# Side-chain replacements in a nanobody designed against a PTS lactose transporter subunit IIB

The starting design was a 114-residue nanobody (VHH) modelled against the PTS lactose transporter subunit IIB from Youngiibacter. Nothing was measured experimentally: all structures and binding effects were computational predictions.

Target sequence: MIRIVLLCGGGMSTSILMKRMQAEADKRGLEAEISAFGEGHLPKVIPYADVILLGPQIRFSFRRISEECTKCGIPSAMIPHSDYGLMDGKKVLALAERLMEEGKST

Starting nanobody: QVQLQESGGGLVQAGGSLRLSCAASGSISSGSIMGWYRQAPGKQREFVAISSGTVNIYAGSVKGRFTISRDNAKNTVYLQMNSLEPEDTAVYYCNVETDDGQYWGQGTQVTVSA

Folding the sequences together gives this model.
């Protein structure tokens, strides 16, 4: 089970992206729990999440959020603008998996 | 514009149960974050439970005793509170977070007597 949290401003684009990520995980037989919350929920989601991805709408908060995640041992990254804009569930899921692998090696 | 109406509060003995309801009117997407917060007299408002629609997250002090659930068709969020303790006494507030802001109900009083 991989718990993936997207931090974003909300809205229909994030819902579509989550559904596409879940569909890709299901297709591969990967157990994933994918959810989205606004950035104000960061303290609540850190104890739950395995990896935190940030949507481009909250890019101004990236440094702060990344520092909080690093303090708690949670890998985090910005979702590339094109992957979010295209709602590319496969690429965003792959980003989360890559962060999990990199986090394990350190 | 979203308006929130809480109900289900009241007086209950320790060990008892209550179910809170919060009905939202107006335009709400299924992706909205809905949740419950509480404020005891003289204390800051604290997080109780939130739901993204797919994942529910709880404060440590209520985990295992409280359950948040949603009925998206009715735009309603519930809080089932079991094994209530006197320290659960507070005004419970419903919150809905949308892409244009946060909305709060007026609150419902929960009082747990020893």
């Amino acid at each position: 089970m991989i718990r993936i949290v997207l931090l974003c401003g909300g809205g229909m684009s994030t819902s579509i992206l989550m559904k596409r990520m879940q569909a890709e995980a299901d297709k591969r037989g990967l157990e994933a729990e994918i959810s989205a919350f606004g950035e104000g929920h960061l303290p609540k989601v850190i104890p739950y999440a395995d990896v935190i991805l940030l949507g481009p709408q909250i890019r101004f908060s990236f440094r702060r959020i990344s520092e909080e995640c690093t303090k708690c041992g949670i890998p985090s990254a910005m979702i590339p603008h094109s992957d979010y804009g295209l709602m590319d569930g496969k690429k965003v899921l792959a980003l989360a998996e890559r962060l999990m692998e990199e986090g394990k090696s350190t | 514009q979203v308006q929130l109406q809480e109900s289900g509060g009241g007086l209950v003995q320790a060990g008892g149960s209550l179910r809170l309801s919060c009905a939202a009117s107006g335009s709400i997407s299924s992706g909205s974050i809905m949740g419950w917060y509480r404020q005891a007299p003289g204390k800051q408002r604290e997080f109780v439970a939130i739901s993204s629609g797919t994942v529910n997250i709880y404060a440590g002090s209520v985990k295992g005793r409280f359950t948040i659930s949603r009925d998206n068709a009715k735009n309603t969020v519930y809080l089932q509170m079991n094994s209530l303790e006197p320290e659960d006494t507070a005004v419970y507030y419903c919150n809905v977070e949308t892409d244009d802001g946060q909305y709060w109900g007026q609150g419902t009083q929960v009082t747990v007597s020893a």

Numbering is sequential along each chain and follows no antibody scheme. The nanobody sat mainly on a target strand and the helix after it. Binder I33 in CDR1 and I50, S52 and I57 in CDR2 gathered around target F37. I50 also met target H41 and K44, I57 met target K44, V45 and Y48, and binder V55 lay against target E33, S35 and Y48. Framework residues Y37 and F47 rested on target K44, while E97 in CDR3 hydrogen-bonded to target H41.

Each step made one or more replacements in the parent, meaning the best nanobody up to that point.

## 1. D99->Y

With D99->Y in place, predicted binding was about the same as for the parent. The CDR3 aspartate had only grazed target G9 and G11, and the tyrosine found no lasting partner, suggesting that little was at stake here. The parent was retained.

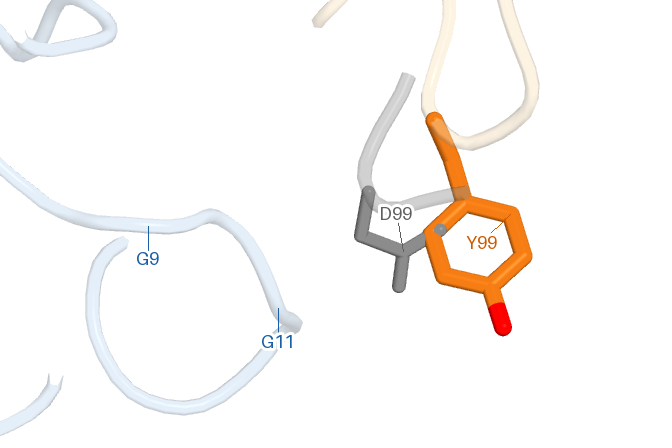
D99->Y near target G9 and G11, with the old side chain gray, the new one orange and target residues blue. Throughout, dashed lines are the polar contacts of just the one model drawn; the discussion ignores those that don't recur across predictions.

## 2. I33->L and E97->T

The pair I33->L and E97->T greatly worsened predicted binding and was dropped. In the parent, I33 had rested on target F37 and E97 had hydrogen-bonded to target H41. The variant could not be placed reliably, so its contacts were unknown. Threonine may have been too short to reach the histidine, but the two effects were not separated.

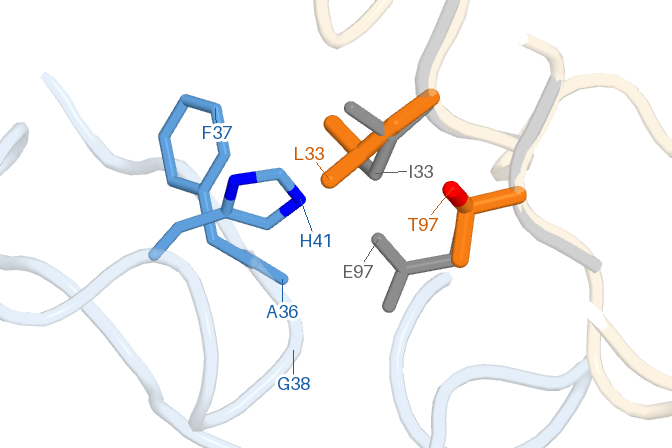
I33->L and E97->T laid onto the parent's pose, with target A36, F37, G38 and H41.

## 3. I33->E, S52->N, I57->M and D99->G

Together, I33->E, S52->N, I57->M and D99->G amounted to a large downgrade in predicted binding and were discarded. No dependable pose emerged. Three of the replaced residues had touched target F37, and I57 had also covered target K44, V45 and Y48. A carboxylate beside that aromatic ring was plausibly costly, although no single replacement could be blamed.

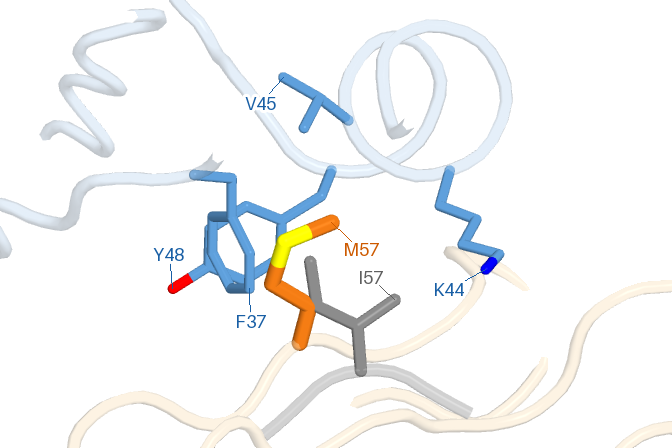
I57->M with target F37, K44, V45 and Y48.

## 4. S52->Y

Under S52->Y, computed affinity went down, and serine stayed. Tyrosine lay against target F37 just as serine had, without adding a partner. Elsewhere, binder I50 lost target H41, and binder K63 came close to the likewise positive target R3. The bulky ring may have nudged the nanobody out of its earlier fit.

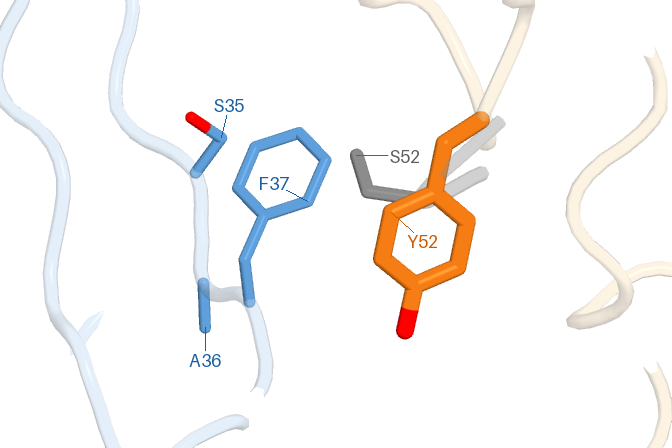
S52->Y with target S35, A36 and F37.

## 5. V55->K

What V55->K did to predicted binding was weaken it, so it was not kept. Lysine preserved valine's contact with target Y48 but exchanged target E33 and S35 for F37, forming no salt bridge. Binder I50 also lost target K44, and binder I57 lost target V45. The long, charged side chain apparently loosened the neighbouring packing.

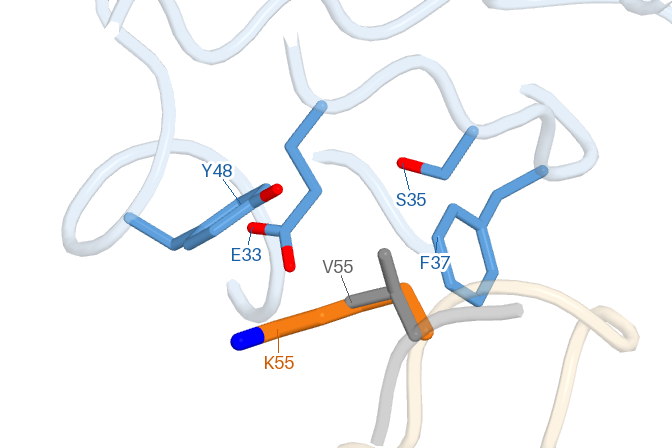
V55->K with target E33, S35, F37 and Y48.

## 6. S52->G, G53->N, T54->R and Q102->E

The modelled interaction of the variant carrying S52->G, G53->N, T54->R and Q102->E lost strength against the parent, which remained in place. Where T54 had skimmed target I34 and S35, R54 hydrogen-bonded to target Q22 and the backbone of target I34. Binder N53 newly brushed target M18, and position 102 stayed out of contact. However, G52 kept only a faint touch on target F37. That loss, or the flexibility of glycine, may have outweighed the new bonds.

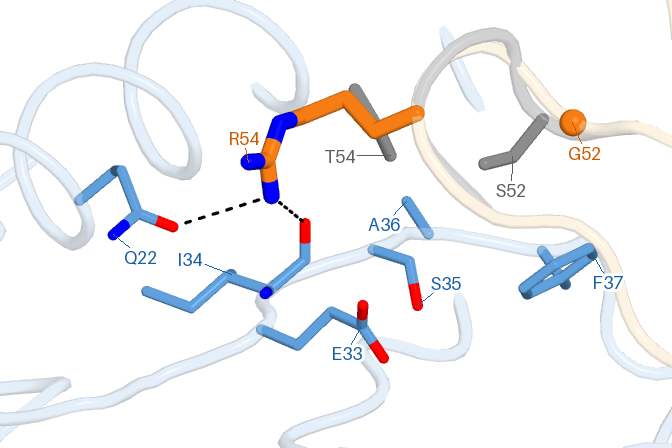
T54->R and S52->G with target Q22, E33, I34, S35, A36 and F37.

## 7. G31->A and S52->Q

With G31->A and S52->Q in place, predicted binding was stronger than for the parent, and both were carried forward. Glutamine kept the contact with target F37, added packing against target A36 and hydrogen-bonded to its backbone. Binder A31 lightly touched target S15, where glycine had had no steady partner. An amide suits the exposed backbone of a strand, which made Q52 the likelier contributor, though neither replacement was tested alone.

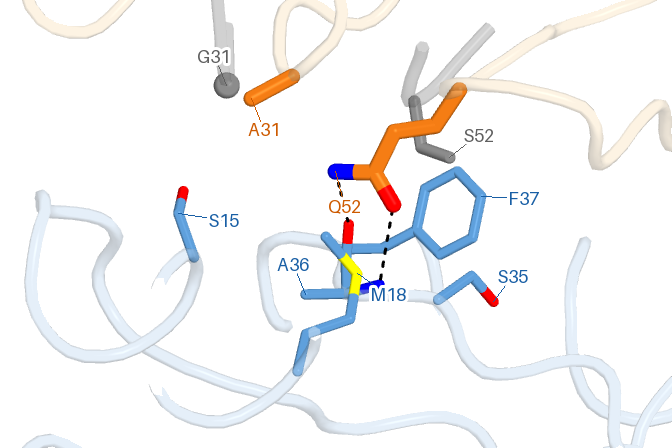
S52->Q and G31->A with target S15, M18, S35, A36 and F37.

## 8. T54->R

The replacement T54->R left predicted binding essentially alone and was not adopted. Threonine had no stable contact in this parent, and arginine made only glancing ones with target Q22, D26 and A32. It reached an acidic residue without forming a salt bridge, which may explain the lack of gain.

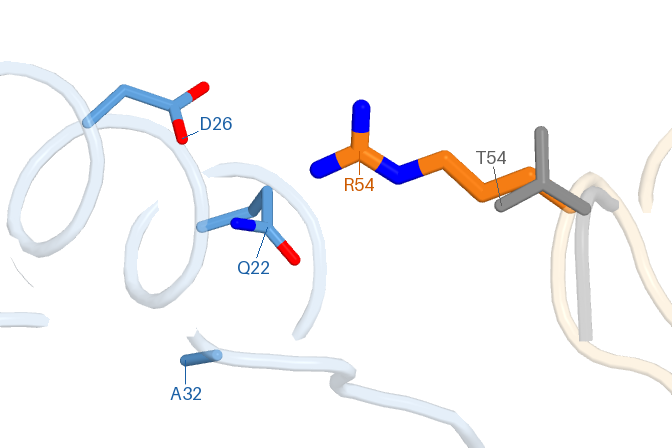
T54->R with target Q22, D26 and A32.

## 9. I57->T and E97->Y

The combination of I57->T and E97->Y was a severe downgrade to predicted binding and was rejected. I57 had covered target F37, V45 and Y48, while E97 had both packed against and hydrogen-bonded to target H41. The variant gave no trustworthy pose. Either a smaller, more polar residue on the hydrophobic patch or loss of the carboxylate could have been responsible.

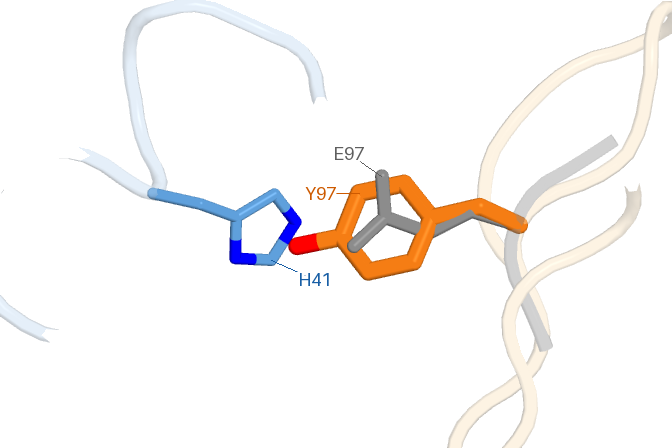
E97->Y laid onto the parent's pose, with target H41.

## 10. I33->P and D99->E

Under I33->P and D99->E, expected affinity fell, and the parent stood. Proline kept target F37 and added target M12. Binder E99 settled against target G11 and M12, where aspartate had only grazed G11, and binder Q52 gained target S35. Meanwhile, binder I50 lost target K44 and binder I57 lost target V45, as in step 5. Packing on that helix seemed to matter more than the added contacts.

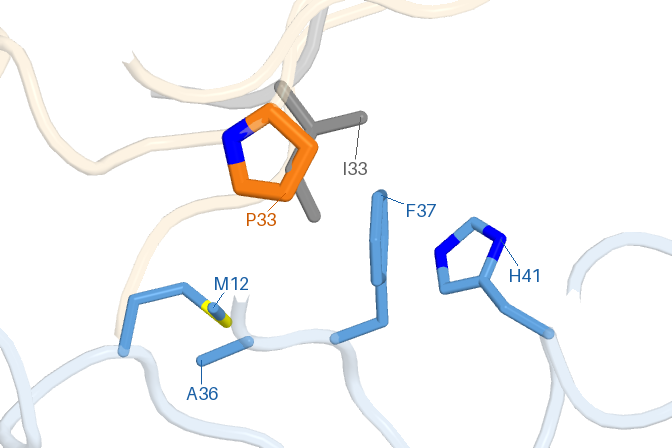
I33->P with target M12, A36, F37 and H41.

## 11. E97->Y

What E97->Y alone did to predicted binding was weaken it sharply, so glutamate stayed. Without the side chain that had hydrogen-bonded to target H41, the nanobody had no reliable placement. A carboxylate is a good partner for histidine, and a large neutral ring probably could not substitute. This replacement was enough to account for step 9, leaving the effect of I57->T unresolved.

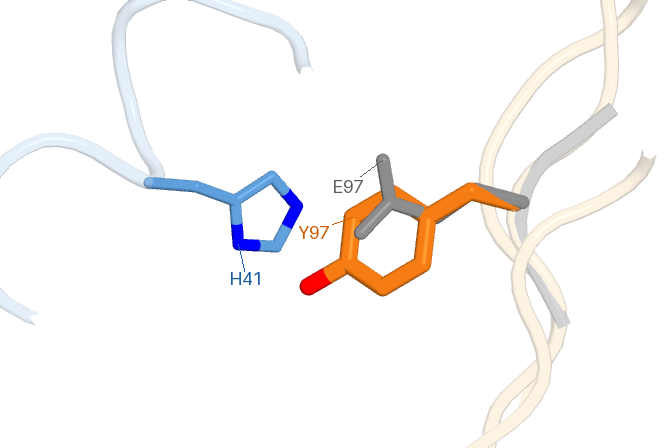
E97->Y superimposed on the parent's pose, beside target H41.

## 12. I50->T and D99->A

The computed interaction of the I50->T and D99->A variant lost much strength against the parent, and neither replacement was kept. I50 had lain against target F37 and K44, whereas D99 had scarcely reached target G11. The new pose was too uncertain to interpret. Loss of hydrophobic bulk at position 50 was the more plausible cause, but it was not isolated.

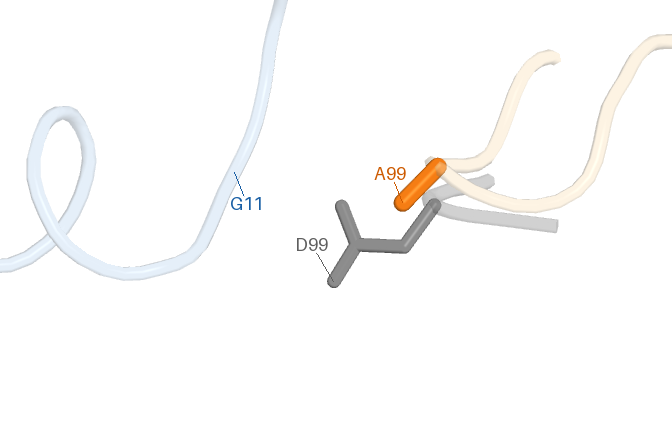
D99->A laid onto the parent's pose, with target G11.

## 13. V55->A

With V55->A in place, modelled binding was stronger, and this variant became the parent. Valine had touched target S35 and Y48; alanine touched target F37 and Y48, and binder I57 regained target K44. Taken with the lysine result, this suggested that a small side chain let CDR2 sit more snugly.

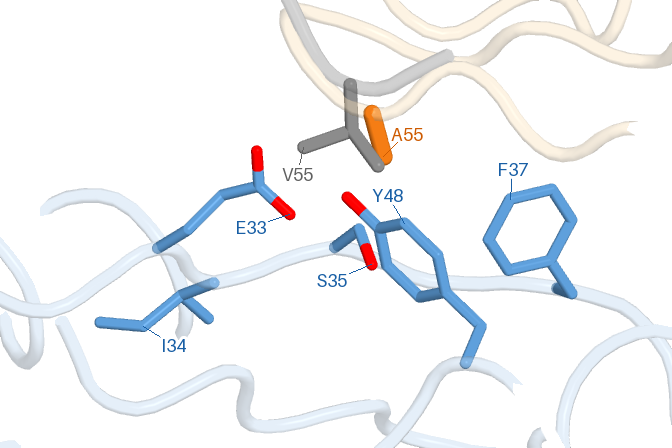
V55->A with target E33, I34, S35, F37 and Y48.

## 14. I50->L, G53->E, T54->R and Q102->E

The set I50->L, G53->E, T54->R and Q102->E improved predicted binding, and all four were carried forward. Unlike the uninvolved glycine, E53 lay against target M18 and formed a salt bridge with target K19. Where T54 had only brushed target E33, R54 packed against target Q22 and E33 and formed a salt bridge with target D26. Binder Q52 also gained packing on target A36.

Against this, L50 kept target H41 but gave up target F37 and K44, and binder I57 lost target K44. Position 102 again had no steady contact. The complementary charges probably drove the gain. Since T54->R alone had been neutral, arginine may have needed its altered neighbours to engage.

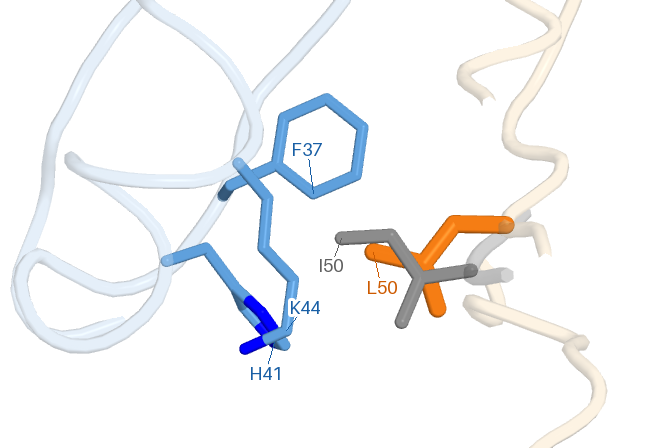
I50->L with target F37, H41 and K44.

## 15. D99->N

D99->N was a roughly neutral replacement for predicted binding and was not retained. Aspartate had rested on target G11, while asparagine only skimmed target G11 and M12. As in step 1, the charge at this position appeared dispensable.

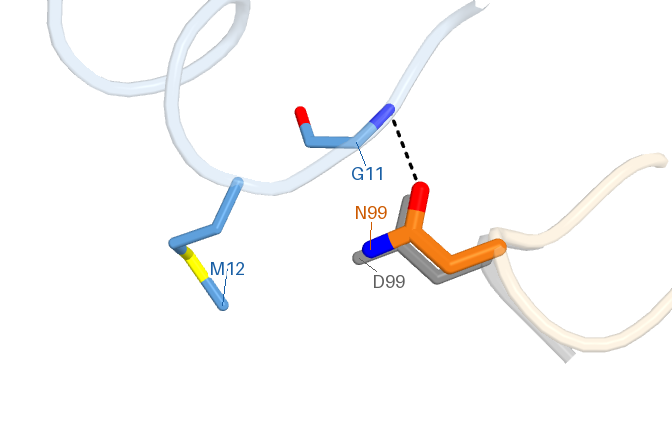
D99->N with target G11 and M12.

## 16. I33->P, E53->G, R54->T and A55->V

Under I33->P, E53->G, R54->T and A55->V, computed affinity dropped steeply, and the parent was kept. G53 and T54 had no lasting contacts, so the salt bridges to target K19 and D26 were gone. Binder P33 still met target F37, and V55 added target S35 to Y48, but binder I57 lost target V45. Undoing the earlier CDR2 replacements probably explained much of the decline, with proline's share unknown.

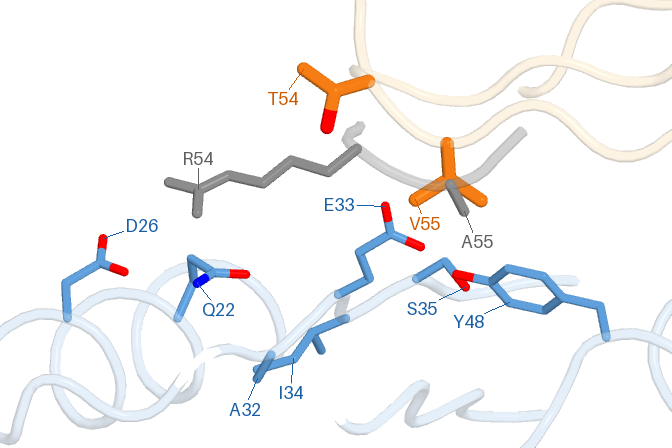
A55->V and R54->T with target Q22, D26, A32, E33, I34, S35 and Y48.

## 17. R54->L

The effect of R54->L on predicted binding was to weaken it, and arginine stayed. Leucine lost the salt bridge to target D26 and the packing on target Q22, keeping only a marginal touch on target E33. This polar, acidic patch seemed to reward the reach and charge of arginine.

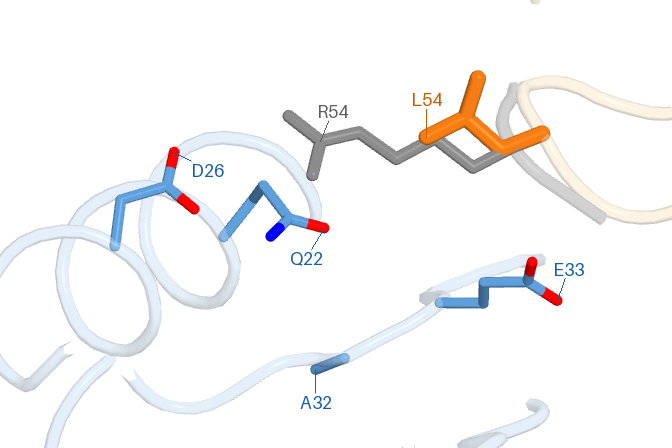
R54->L with target Q22, D26, A32 and E33.

## 18. I33->F

The predicted interaction of the I33->F variant was far weaker than the parent's, and the replacement was discarded. Isoleucine had rested against target F37, whereas phenylalanine yielded no credible pose. The larger, rigid ring probably did not fit, although no new contacts were available to confirm this.

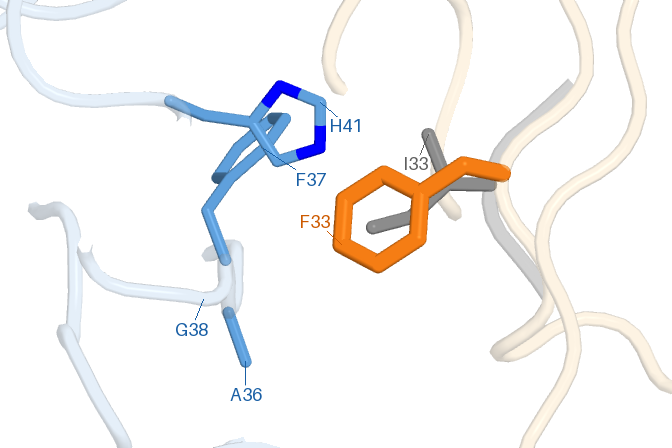
I33->F laid onto the parent's pose, with target A36, F37, G38 and H41.

## The final design and what the predictions favored

The best design came from step 14 and was predicted to bind far better than the start, with a confidently modelled interface. It carried G31->A, I50->L, S52->Q, G53->E, T54->R, V55->A and Q102->E.

Final nanobody: QVQLQESGGGLVQAGGSLRLSCAASGSISSASIMGWYRQAPGKQREFVALSQERANIYAGSVKGRFTISRDNAKNTVYLQMNSLEPEDTAVYYCNVETDDGEYWGQGTQVTVSA

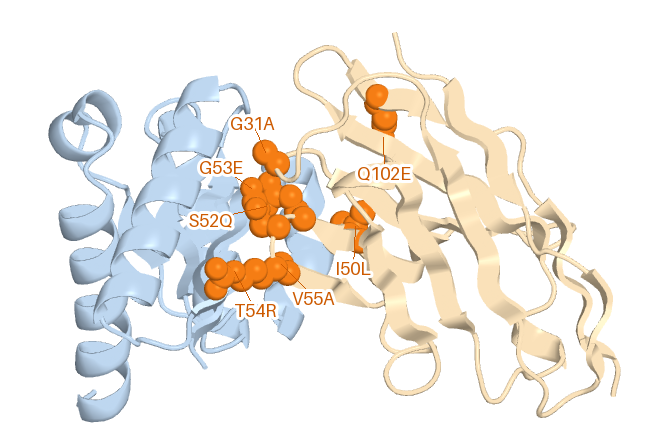
The final complex, with the target pale blue, the binder pale orange and side chains differing from the start as orange spheres.

The predictions favored an aliphatic core: binder I33 and I57 around target F37, I57 extending to target V45 and Y48, L50 against target H41, and a small A55 beside target Y48. Framework Y37 and F47 flanked target K44.

Around that core, they favored matched polar partners. Binder E97 hydrogen-bonded to target H41, binder Q52 to the backbone of target A36, and binder S30 to target K19. An acid at binder position 53 and an arginine at 54 complemented target K19 and D26. Binder position 99 tolerated tyrosine and asparagine, and position 102 lay off the interface.

The predictions disfavored aromatic replacements at binder positions 33, 52 and 97, lysine at 55 and leucine at 54. Polar residues at 33, 50 and 57 were also suspect, though tested only in combinations. Extra contacts elsewhere brought no predicted gain when binder I57 slipped off target V45.